# A Minibinder for a Putative Se/S Carrier Domain

A threonine stood at the very start of a target helix, where a side-chain hydroxyl and a backbone amide can both offer hydrogen bonds. Nearby lay a methionine, a short loop, and strands bearing leucine, isoleucine and proline. This site belonged to a bacterial putative Se/S carrier protein-like domain-containing protein, of which the sequence here may be one domain.

Target sequence: MTEYGVILFHTTSSVMRAEKLLTKADHTVKLIPTPRQFSSDCGIALRFDWSQYEQVKLVLDEARIETDAIHFLDTKRV

Starting binder, a helical chain of 85 residues: SNFFDFAGLDKETLRALMASVVKELAELVGEEDELAGKIPNGELTDDQIDRARRYVERIGRRRPSDEEVRQFVRMFYAARRALNQ

Folding the sequences together gives this model.
């Protein structure tokens, strides 16, 4: 059973940079509308495989991409 | 090539992306009502072009041409009009 997380960002440029960087690093990510249960300045977010949380977070931290939040995505509410 | 090609996005995701871009561009260009009246034919001031260019560069990976910036702004107006309906 695949579990997902979602990364929330402050700006569209940050989302696009993160998507490109993580894809280049061979992580499977998907641009999605920000799930309605979360409050965010940006209406676009990045979904990722929750099992890859540590690797994804390390990539973002090393690239100094600021995130608003990282959440476990409850599929029953989306 | 199409600088604005967001290949692989479904319609709902593309709509959300465009809404975020419209909001951010409107804040950067600064004169939303006057801009809406003047932009459909690509008549931007040099200052407005510079602000839009900086934004487009942050989204893309290369410096856009003047034509690409104007095309992006036209997409912004089209999206803004669609969101207001």
């Amino acid at each position: 059973m695949t579990e997902y997380g979602v990364i929330l960002f402050h700006t569209t440029s940050s989302v696009m940079r993160a998507e490109k960087l993580l894809t280049k690093a061979d992580h499977t990510v998907k641009l999605i509308p920000t799930p309605r249960q979360f409050s965010s300045d940006c209406g676009i977010a990045l979904r990722f495989d929750w099992s890859q949380y540590e690797q994804v977070k390390l990539v973002l931290d090393e690239a100094r991409i600021e995130t608003d939040a990282i959440h476990f995505l409850d599929t029953k509410r989306v | 090539s199409n600088f604005f090609d967001f290949a692989g996005l479904d319609k709902e995701t593309l709509r959300a992306l465009m809404a975020s871009v419209v909001k951010e561009l409107a804040e950067l260009v600064g004169e939303e009502d006057e801009l809406a009246g003047k932009i459909p034919n690509g008549e931007l001031t040099d200052d407005q072009i510079d602000r839009a260019r900086r934004y487009v560069e942050r989204i893309g990976r290369r410096r856009p041409s003047d034509e690409e910036v104007r095309q992006f702004v036209r997409m912004f107006y089209a999206a803004r009009r669609a969101l207001n309906q």

Every structure and binding outcome below was computed, and no measured affinity supports any of them. Each step applied edits to the working design, the best binder so far, and was compared with it. Edits always refer to the binder, and target residues are identified as such.

## Helix 1 and its surroundings

Step 1 was p.Glu24Asp + p.Arg80Val. Glu24, in helix 1, lay against target Thr12 and hydrogen-bonded to its side chain and backbone, while Arg80 in helix 4 had no lasting contact. When it came to this pair, predicted binding got worse. The variant could not be placed reliably on the target. A shorter acid and a helix-disfavoring valine had arrived together, so neither could be blamed alone.

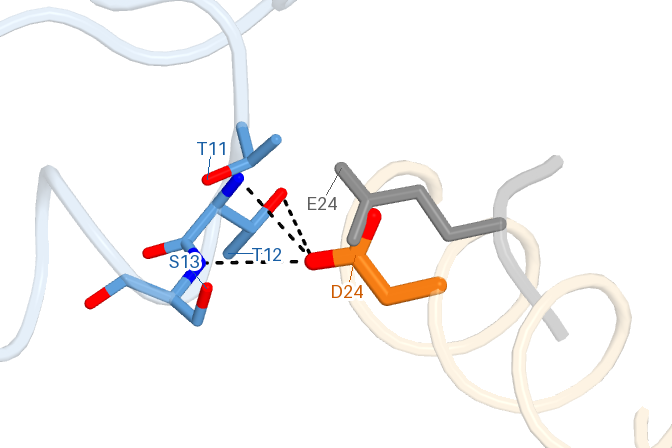
p.Glu24Asp beside target Thr11, Thr12 and Ser13, with the old side chain gray, the new one orange and target residues blue. These views use one predicted model apiece and draw its polar contacts as dashes; only those that persist from model to model count as bonds in the text.

Step 2 was p.Leu17Ala + p.Lys23Leu, both in helix 1. Leu17 grazed target Thr12, Met16 and Ile44, and Lys23 brushed target Asp41. In this variant, the modelled hold on the target was weaker, and no dependable arrangement emerged. Less nonpolar bulk at 17 or the loss of a positive charge near the target's aspartate could have been responsible.

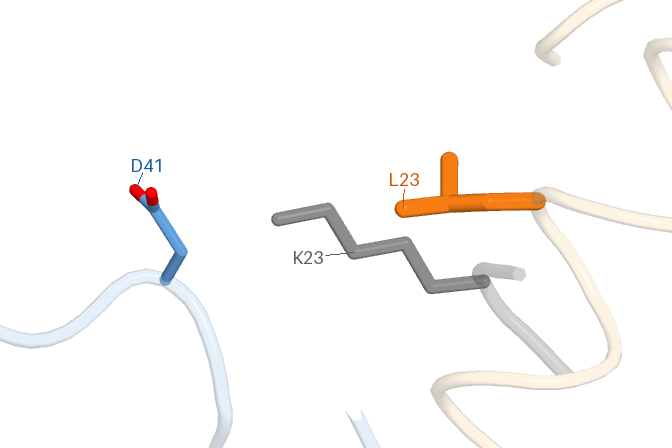
p.Lys23Leu near target Asp41.

Step 3 was p.Leu9Val + p.Leu35Gln + p.Thr45Ser. Leu9, in the loop before helix 1, rested on target Leu31; Leu35 in helix 2 and Thr45 in a later loop made no steady contact. With these edits applied, predicted binding was reduced, and the binder's position became uncertain. Valine may have been too short to reach the target's leucine, though the other edits could have disturbed the fold.

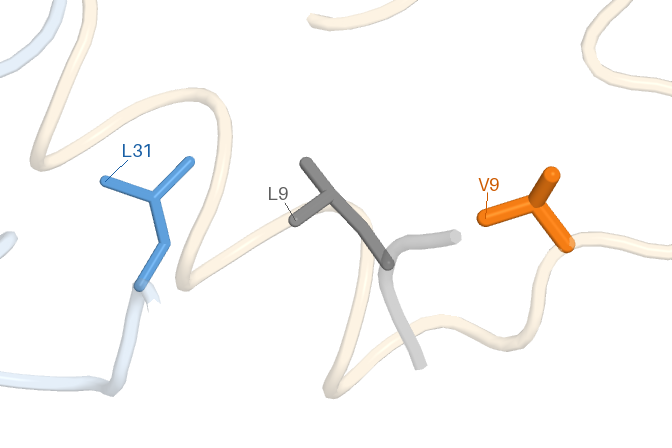
p.Leu9Val near target Leu31.

Step 4 was p.Glu31Leu, at a helix 2 position that did not engage the target. This edit was expected to lower affinity, and it left no trustworthy model of the complex. The contacts offered no explanation. The starting binder remained the working design.

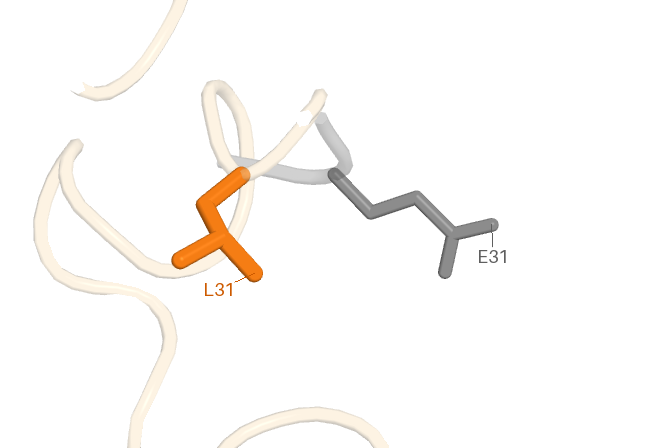
p.Glu31Leu, with no target residue close enough to be drawn.

## The face opposite target Thr12 and Ser13

Step 5 was p.Arg58Ser. Arg58, in helix 3, hydrogen-bonded to target Ser13. The edit left the predicted hold tighter than that of the working design. Ser58 only skimmed target Ser13 and Arg17, but neighboring Ile59 now settled against target Thr12. The arginine's bond was apparently dispensable, and in this arrangement a smaller side chain may have let the helix sit more comfortably. The edit was carried forward.

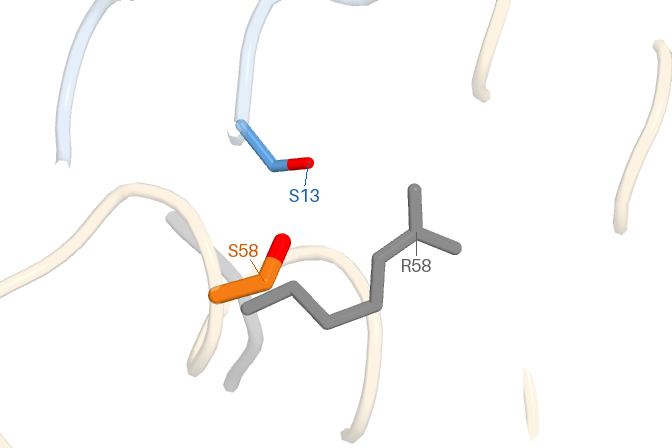
p.Arg58Ser beside target Ser13.

Step 6 was p.Leu17Lys. Leu17 lightly touched target Thr12 and Ile44. The complex bearing this edit was predicted to be much looser, with no credible placement of the binder. Burying a charge beside an isoleucine costs solvation energy, which suggested that even this light contact needed a nonpolar side chain.

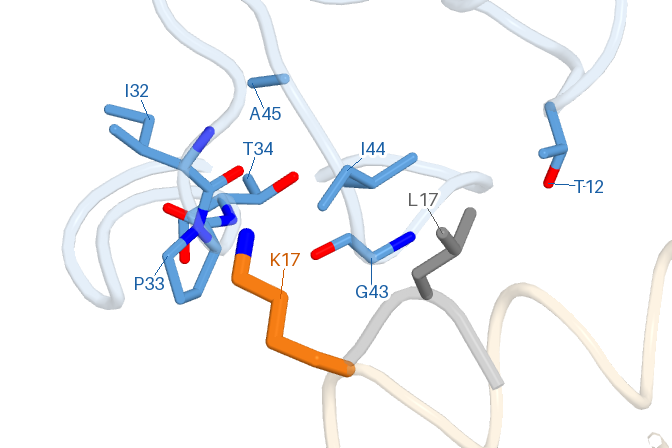
p.Leu17Lys among target Thr12, Ile32, Pro33, Gly43 and Ile44.

Step 7 was p.Tyr55Arg, replacing a helix 3 residue that just reached target Thr12. Here, predicted binding stayed about where it was. Arg55 made no lasting contact, and Ile59 left target Thr12 and Ser13. Meanwhile Phe6 and Met75 met target Met16, and Leu17 closed onto target Ile44. The gains and losses seemed to cancel, and the edit was not kept.

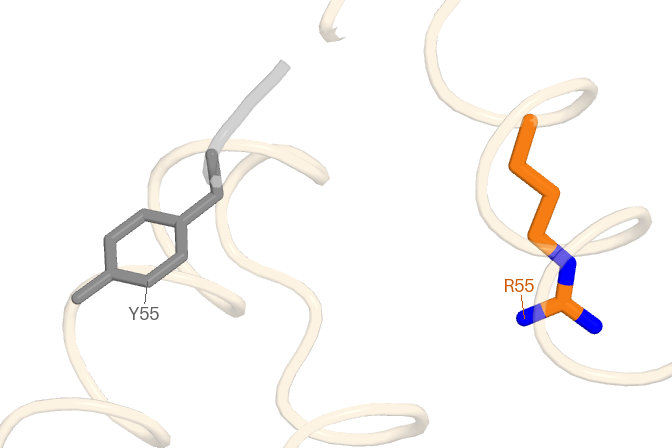
p.Tyr55Arg, with no target residue near enough to be shown.

Step 8 was p.Glu24Lys. Glu24 lay against target Thr11 and Thr12, hydrogen-bonding to the side chain and backbone of the latter. In this variant, the computed hold was far weaker, and the docking was unreliable. A carboxylate suits the start of a helix, where backbone amides seek acceptors and the local field is positive. Lysine accepts no hydrogen bonds with its side chain and carries the opposite charge, which probably explained the loss.

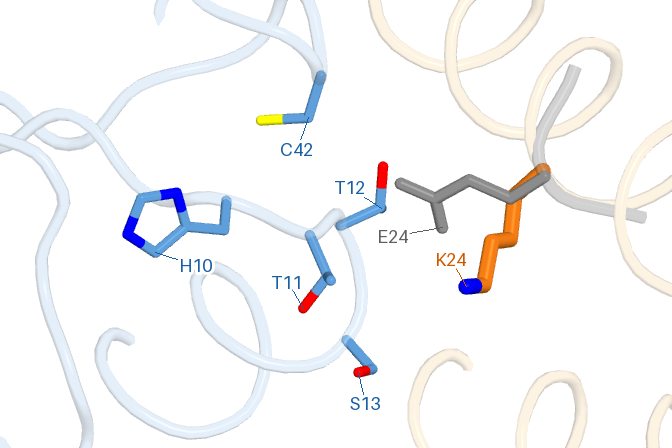
p.Glu24Lys beside target His10, Thr11, Thr12, Ser13 and Cys42.

Step 9 was p.Glu24Asp + p.Ser58Arg + p.Phe72Tyr. Glu24 held target Thr12 as before, Ser58 skimmed target Ser13 and Arg17, and Phe72 in helix 4 had no steady contact. With all three applied, predicted binding was enhanced, and the variant became the working design.

The binder shifted on the target. Asp24 kept the hydrogen bonds to target Thr12, Tyr72 leaned on target Ser13, and the restored Arg58 found no regular partner. Ile59 lost its contacts with target Thr12 and Ser13, while Phe4, Phe6 and Met75 gathered on target Met16. Better burial of that methionine may have helped, but no single edit could be credited. Aspartate at 24, also present in step 1, was evidently acceptable in this setting.

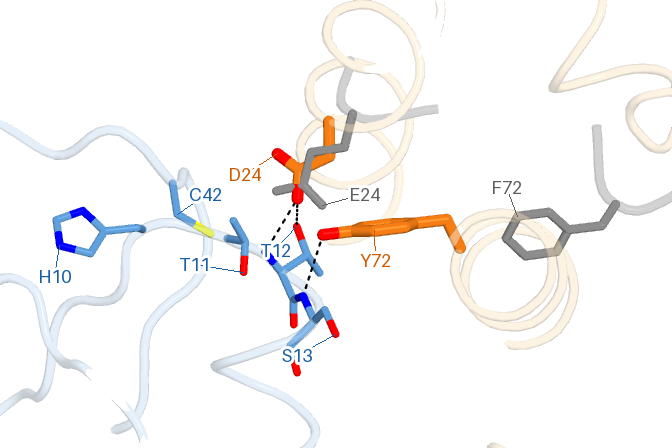
p.Glu24Asp + p.Phe72Tyr with target His10, Thr11, Thr12, Ser13 and Cys42.

## Helix 4 and the nonpolar patch

Step 10 was p.Glu67Pro, at a helix 4 position without steady target contact. The edit was expected to lower affinity sharply, and no convincing complex was obtained. Proline lacks an amide hydrogen and restricts the backbone, so it may have distorted the helix that carried Tyr72 and Met75.

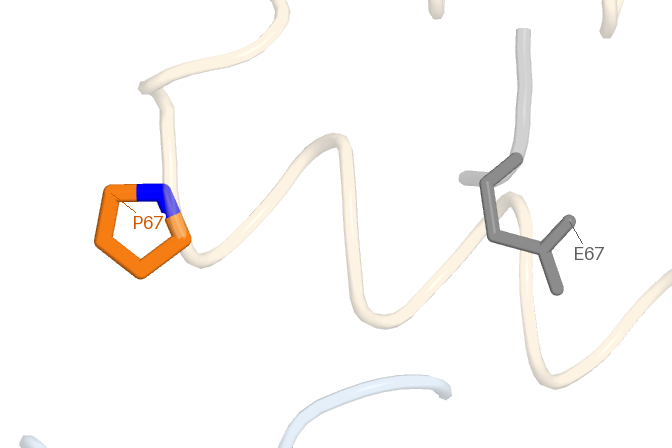
p.Glu67Pro, with no target residue within drawing range.

Step 11 was p.Ser20Ala. Ser20, in helix 1, hydrogen-bonded to target Thr12 and nestled against target Ile44. The edit left the modelled hold much looser. The binder moved, and Ala20 made only glancing contact with target Thr12, Cys42, Gly43 and Ile44. Since alanine is serine without its hydroxyl, that group probably helped fix the binder in place.

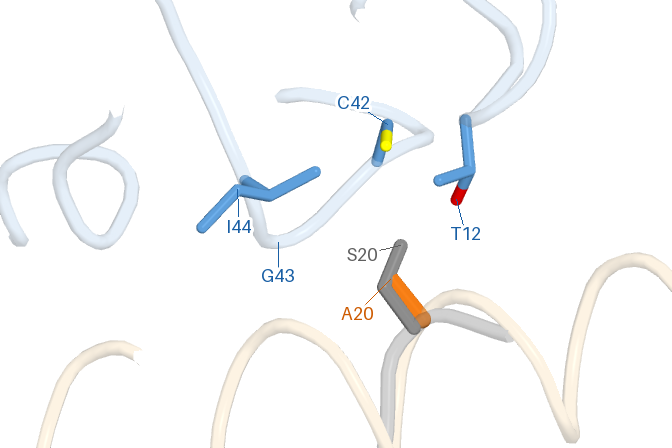
p.Ser20Ala among target Thr12, Cys42, Gly43 and Ile44.

Step 12 was p.Phe6Leu. Phe6, in the N-terminal loop, spanned target Met16 and Leu31. The resulting complex was predicted to be looser than that of the working design. Leu6 merely brushed target Met16, and Lys23 lost a hydrogen bond to the backbone of target Asp41. Being nonpolar was apparently not enough, as bridging these target residues seemed to take the breadth of a ring.

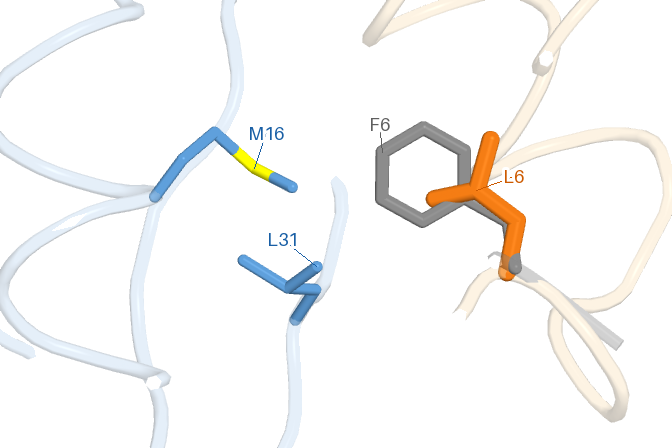
p.Phe6Leu beside target Met16 and Leu31.

Step 13 was p.Ser20His, again replacing the serine that bonded to target Thr12 and touched target Ile44. For this edit, predicted binding got far worse, and the binder had no well-defined position. Histidine can form hydrogen bonds, but its ring was probably too large for the space. Taken with alanine, it suggested a need for both small size and a hydroxyl.

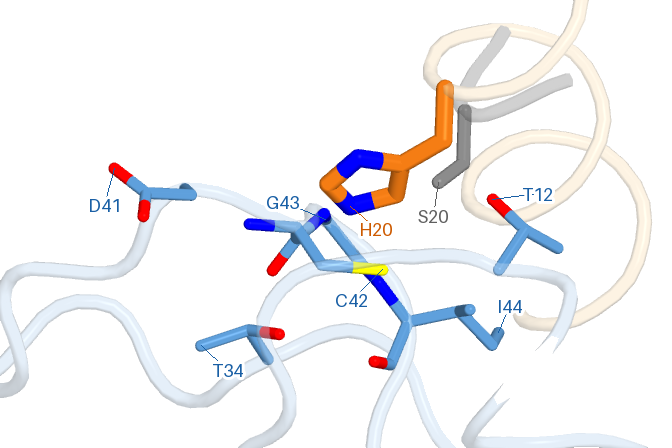
p.Ser20His near target Thr12, Asp41, Cys42, Gly43 and Ile44.

Step 14 was p.Glu12Ile + p.Thr13Met + p.Val21His, all in helix 1. Glu12 rested on target Pro33, Thr13 lay across target Leu31, Ile32 and Pro33, and Val21 grazed target Thr12. In this variant, the predicted hold was far weaker, and its placement was doubtful. Longer or bulkier side chains at 13 and 21 may have crowded the interface, although the three edits could not be separated.

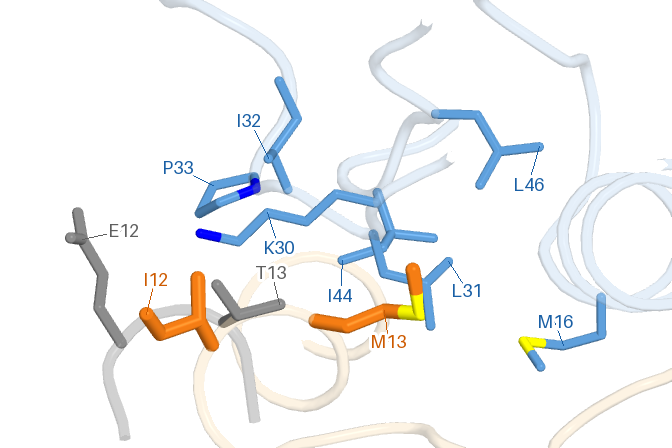
p.Glu12Ile + p.Thr13Met near target Met16, Leu31, Ile32, Pro33 and Ile44.

Step 15 was p.Leu17Gln + p.Ser20Glu + p.Tyr72His. Leu17 and Ser20 both sat against target Ile44, Ser20 also bonded to target Thr12, and Tyr72 leaned on target Ser13. With these applied, computed binding was greatly reduced, and no reliable complex formed. A polar residue at 17 and a larger one at 20 echoed steps 6 and 13, so either might have sufficed. The effect of His72 remained unknown, and the step 9 variant was still the working design.

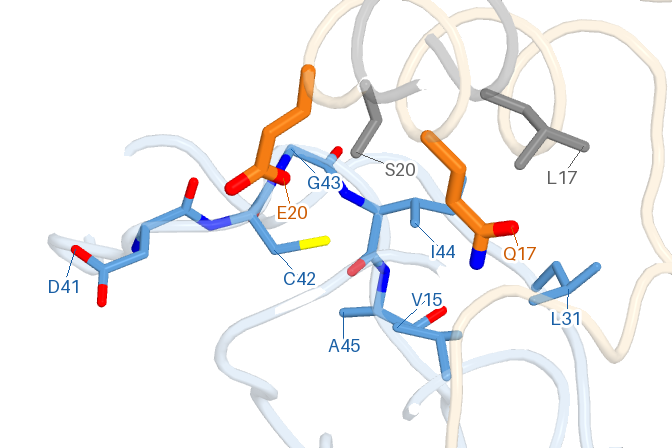
p.Leu17Gln + p.Ser20Glu near target Leu31, Asp41, Cys42, Gly43 and Ile44.

## The supporting helices and the polar contacts

Step 16 was p.Leu35Phe + p.Glu68Ser, in helices 2 and 4. Neither original residue had a steady contact with the target. The pair was expected to raise affinity substantially, and both edits were carried forward. Neither new residue engaged the target, so the contacts did not explain the gain. An effect on the binder's own fold was possible, but the contribution of each edit was unresolved.

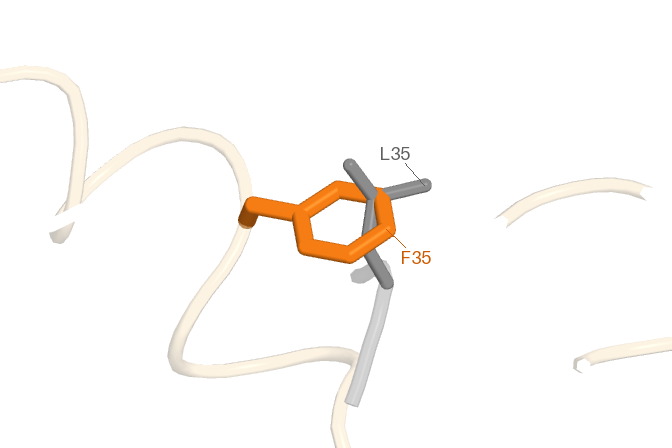
p.Leu35Phe, with no target residue close enough to appear.

Step 17 was p.Leu9Met + p.Glu12Asp + p.Lys23Glu. Leu9 rested on target Leu31, Glu12 on target Pro33, and Lys23 hydrogen-bonded to the backbone of target Asp41. The edits left the predicted hold far looser, without a dependable binding geometry. Glutamate could not donate the lysine's hydrogen bond and may have repelled the target's aspartate. The changes at 9 and 12 could also have upset the packing.

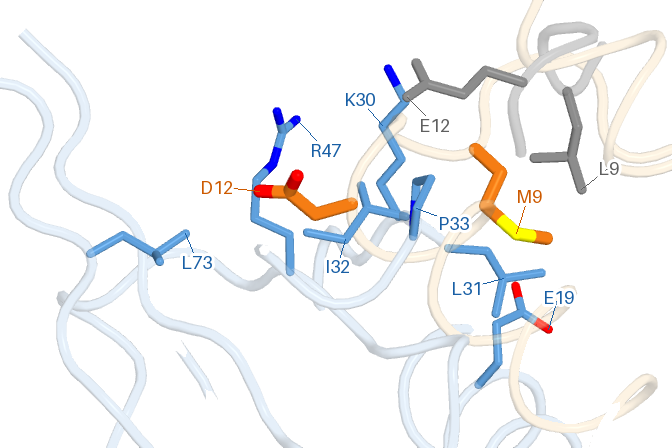
p.Leu9Met + p.Glu12Asp near target Lys30, Leu31, Ile32 and Pro33.

Step 18 was p.Asp24Ala. Asp24 touched target Thr11 and hydrogen-bonded to the side chain and backbone of target Thr12. The complex bearing alanine was predicted to be much looser. Ala24 only grazed target Thr12. In addition, Phe4 left target Lys20, Leu17 left target Ile44, and Lys23 lost its bond to target Asp41. Such widespread losses suggested that the carboxylate anchored the whole interface.

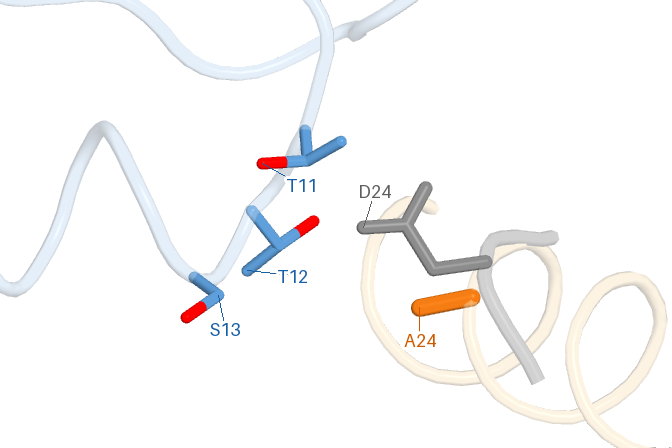
p.Asp24Ala beside target Thr11, Thr12 and Ser13.

Step 19 was p.Phe3Asp + p.Asp24Leu + p.Tyr72Trp. Phe3, in the N-terminal loop, brushed target Lys20, and Asp24 held target Thr11 and Thr12. Tyr72 lay on target Ser13 and by now hydrogen-bonded to its backbone. When it came to this set, predicted binding got far worse, and the binder could not be positioned with any assurance. Loss of the acid at 24 was a likely cause, given steps 8 and 18, but the other edits were not tested alone.

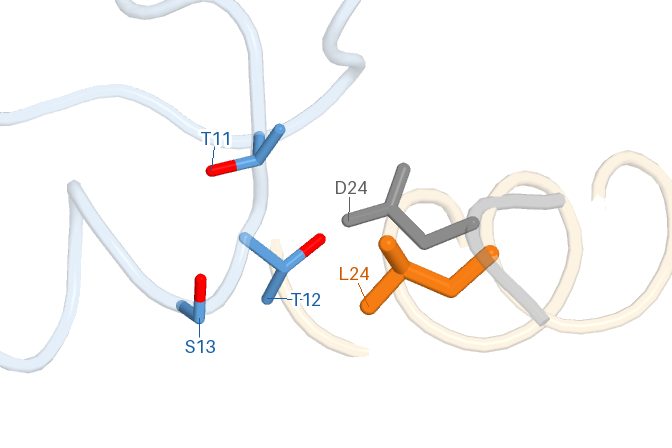
p.Asp24Leu beside target Thr11, Thr12 and Ser13.

## The interface as a whole

The best design was the one from step 16: SNFFDFAGLDKETLRALMASVVKDLAELVGEEDEFAGKIPNGELTDDQIDRARRYVERIGRRRPSDESVRQYVRMFYAARRALNQ

It differed from the start by p.Glu24Asp + p.Leu35Phe + p.Glu68Ser + p.Phe72Tyr, since position 58 had returned to arginine. Its predicted binding was far better than that of the starting binder, and its interface was modelled with confidence.

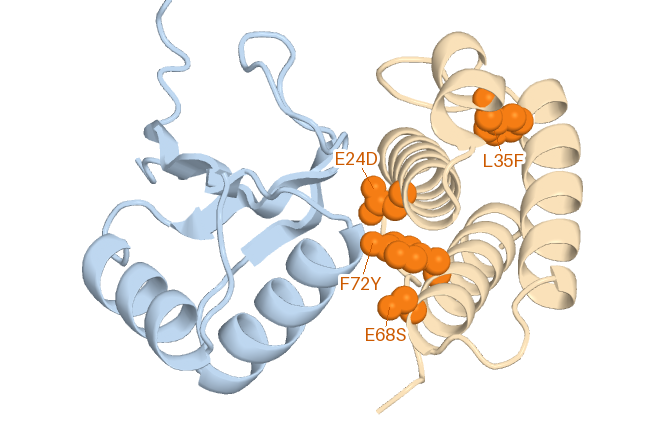
The whole final complex, with the target pale blue, the binder pale orange, and side chains that differ from the start as orange spheres.

The predictions favored a polar anchor on target Thr12, built from an acid at binder position 24 and a small hydroxyl side chain at 20. The best design also had Lys23 bonding to the backbone of target Asp41 and Tyr72 engaging target Ser13, although neither position was edited alone.

Around that anchor, they favored closely fitted, largely nonpolar contacts. Leu17 covered target Ile44, and an aromatic ring at 6 bridged target Met16 and Leu31, with Phe4 and Met75 joining it on the methionine. Leu9, Glu12, Thr13 and Ala16 lined the target strand from Leu31 to Pro33. Phe35 and Ser68 were favored as a pair despite making no steady target contact.

The predictions argued against a basic or nonpolar residue at 24, added bulk or a missing hydroxyl at 20, a charged or polar residue at 17, leucine in place of the ring at 6, and proline at 67 in helix 4.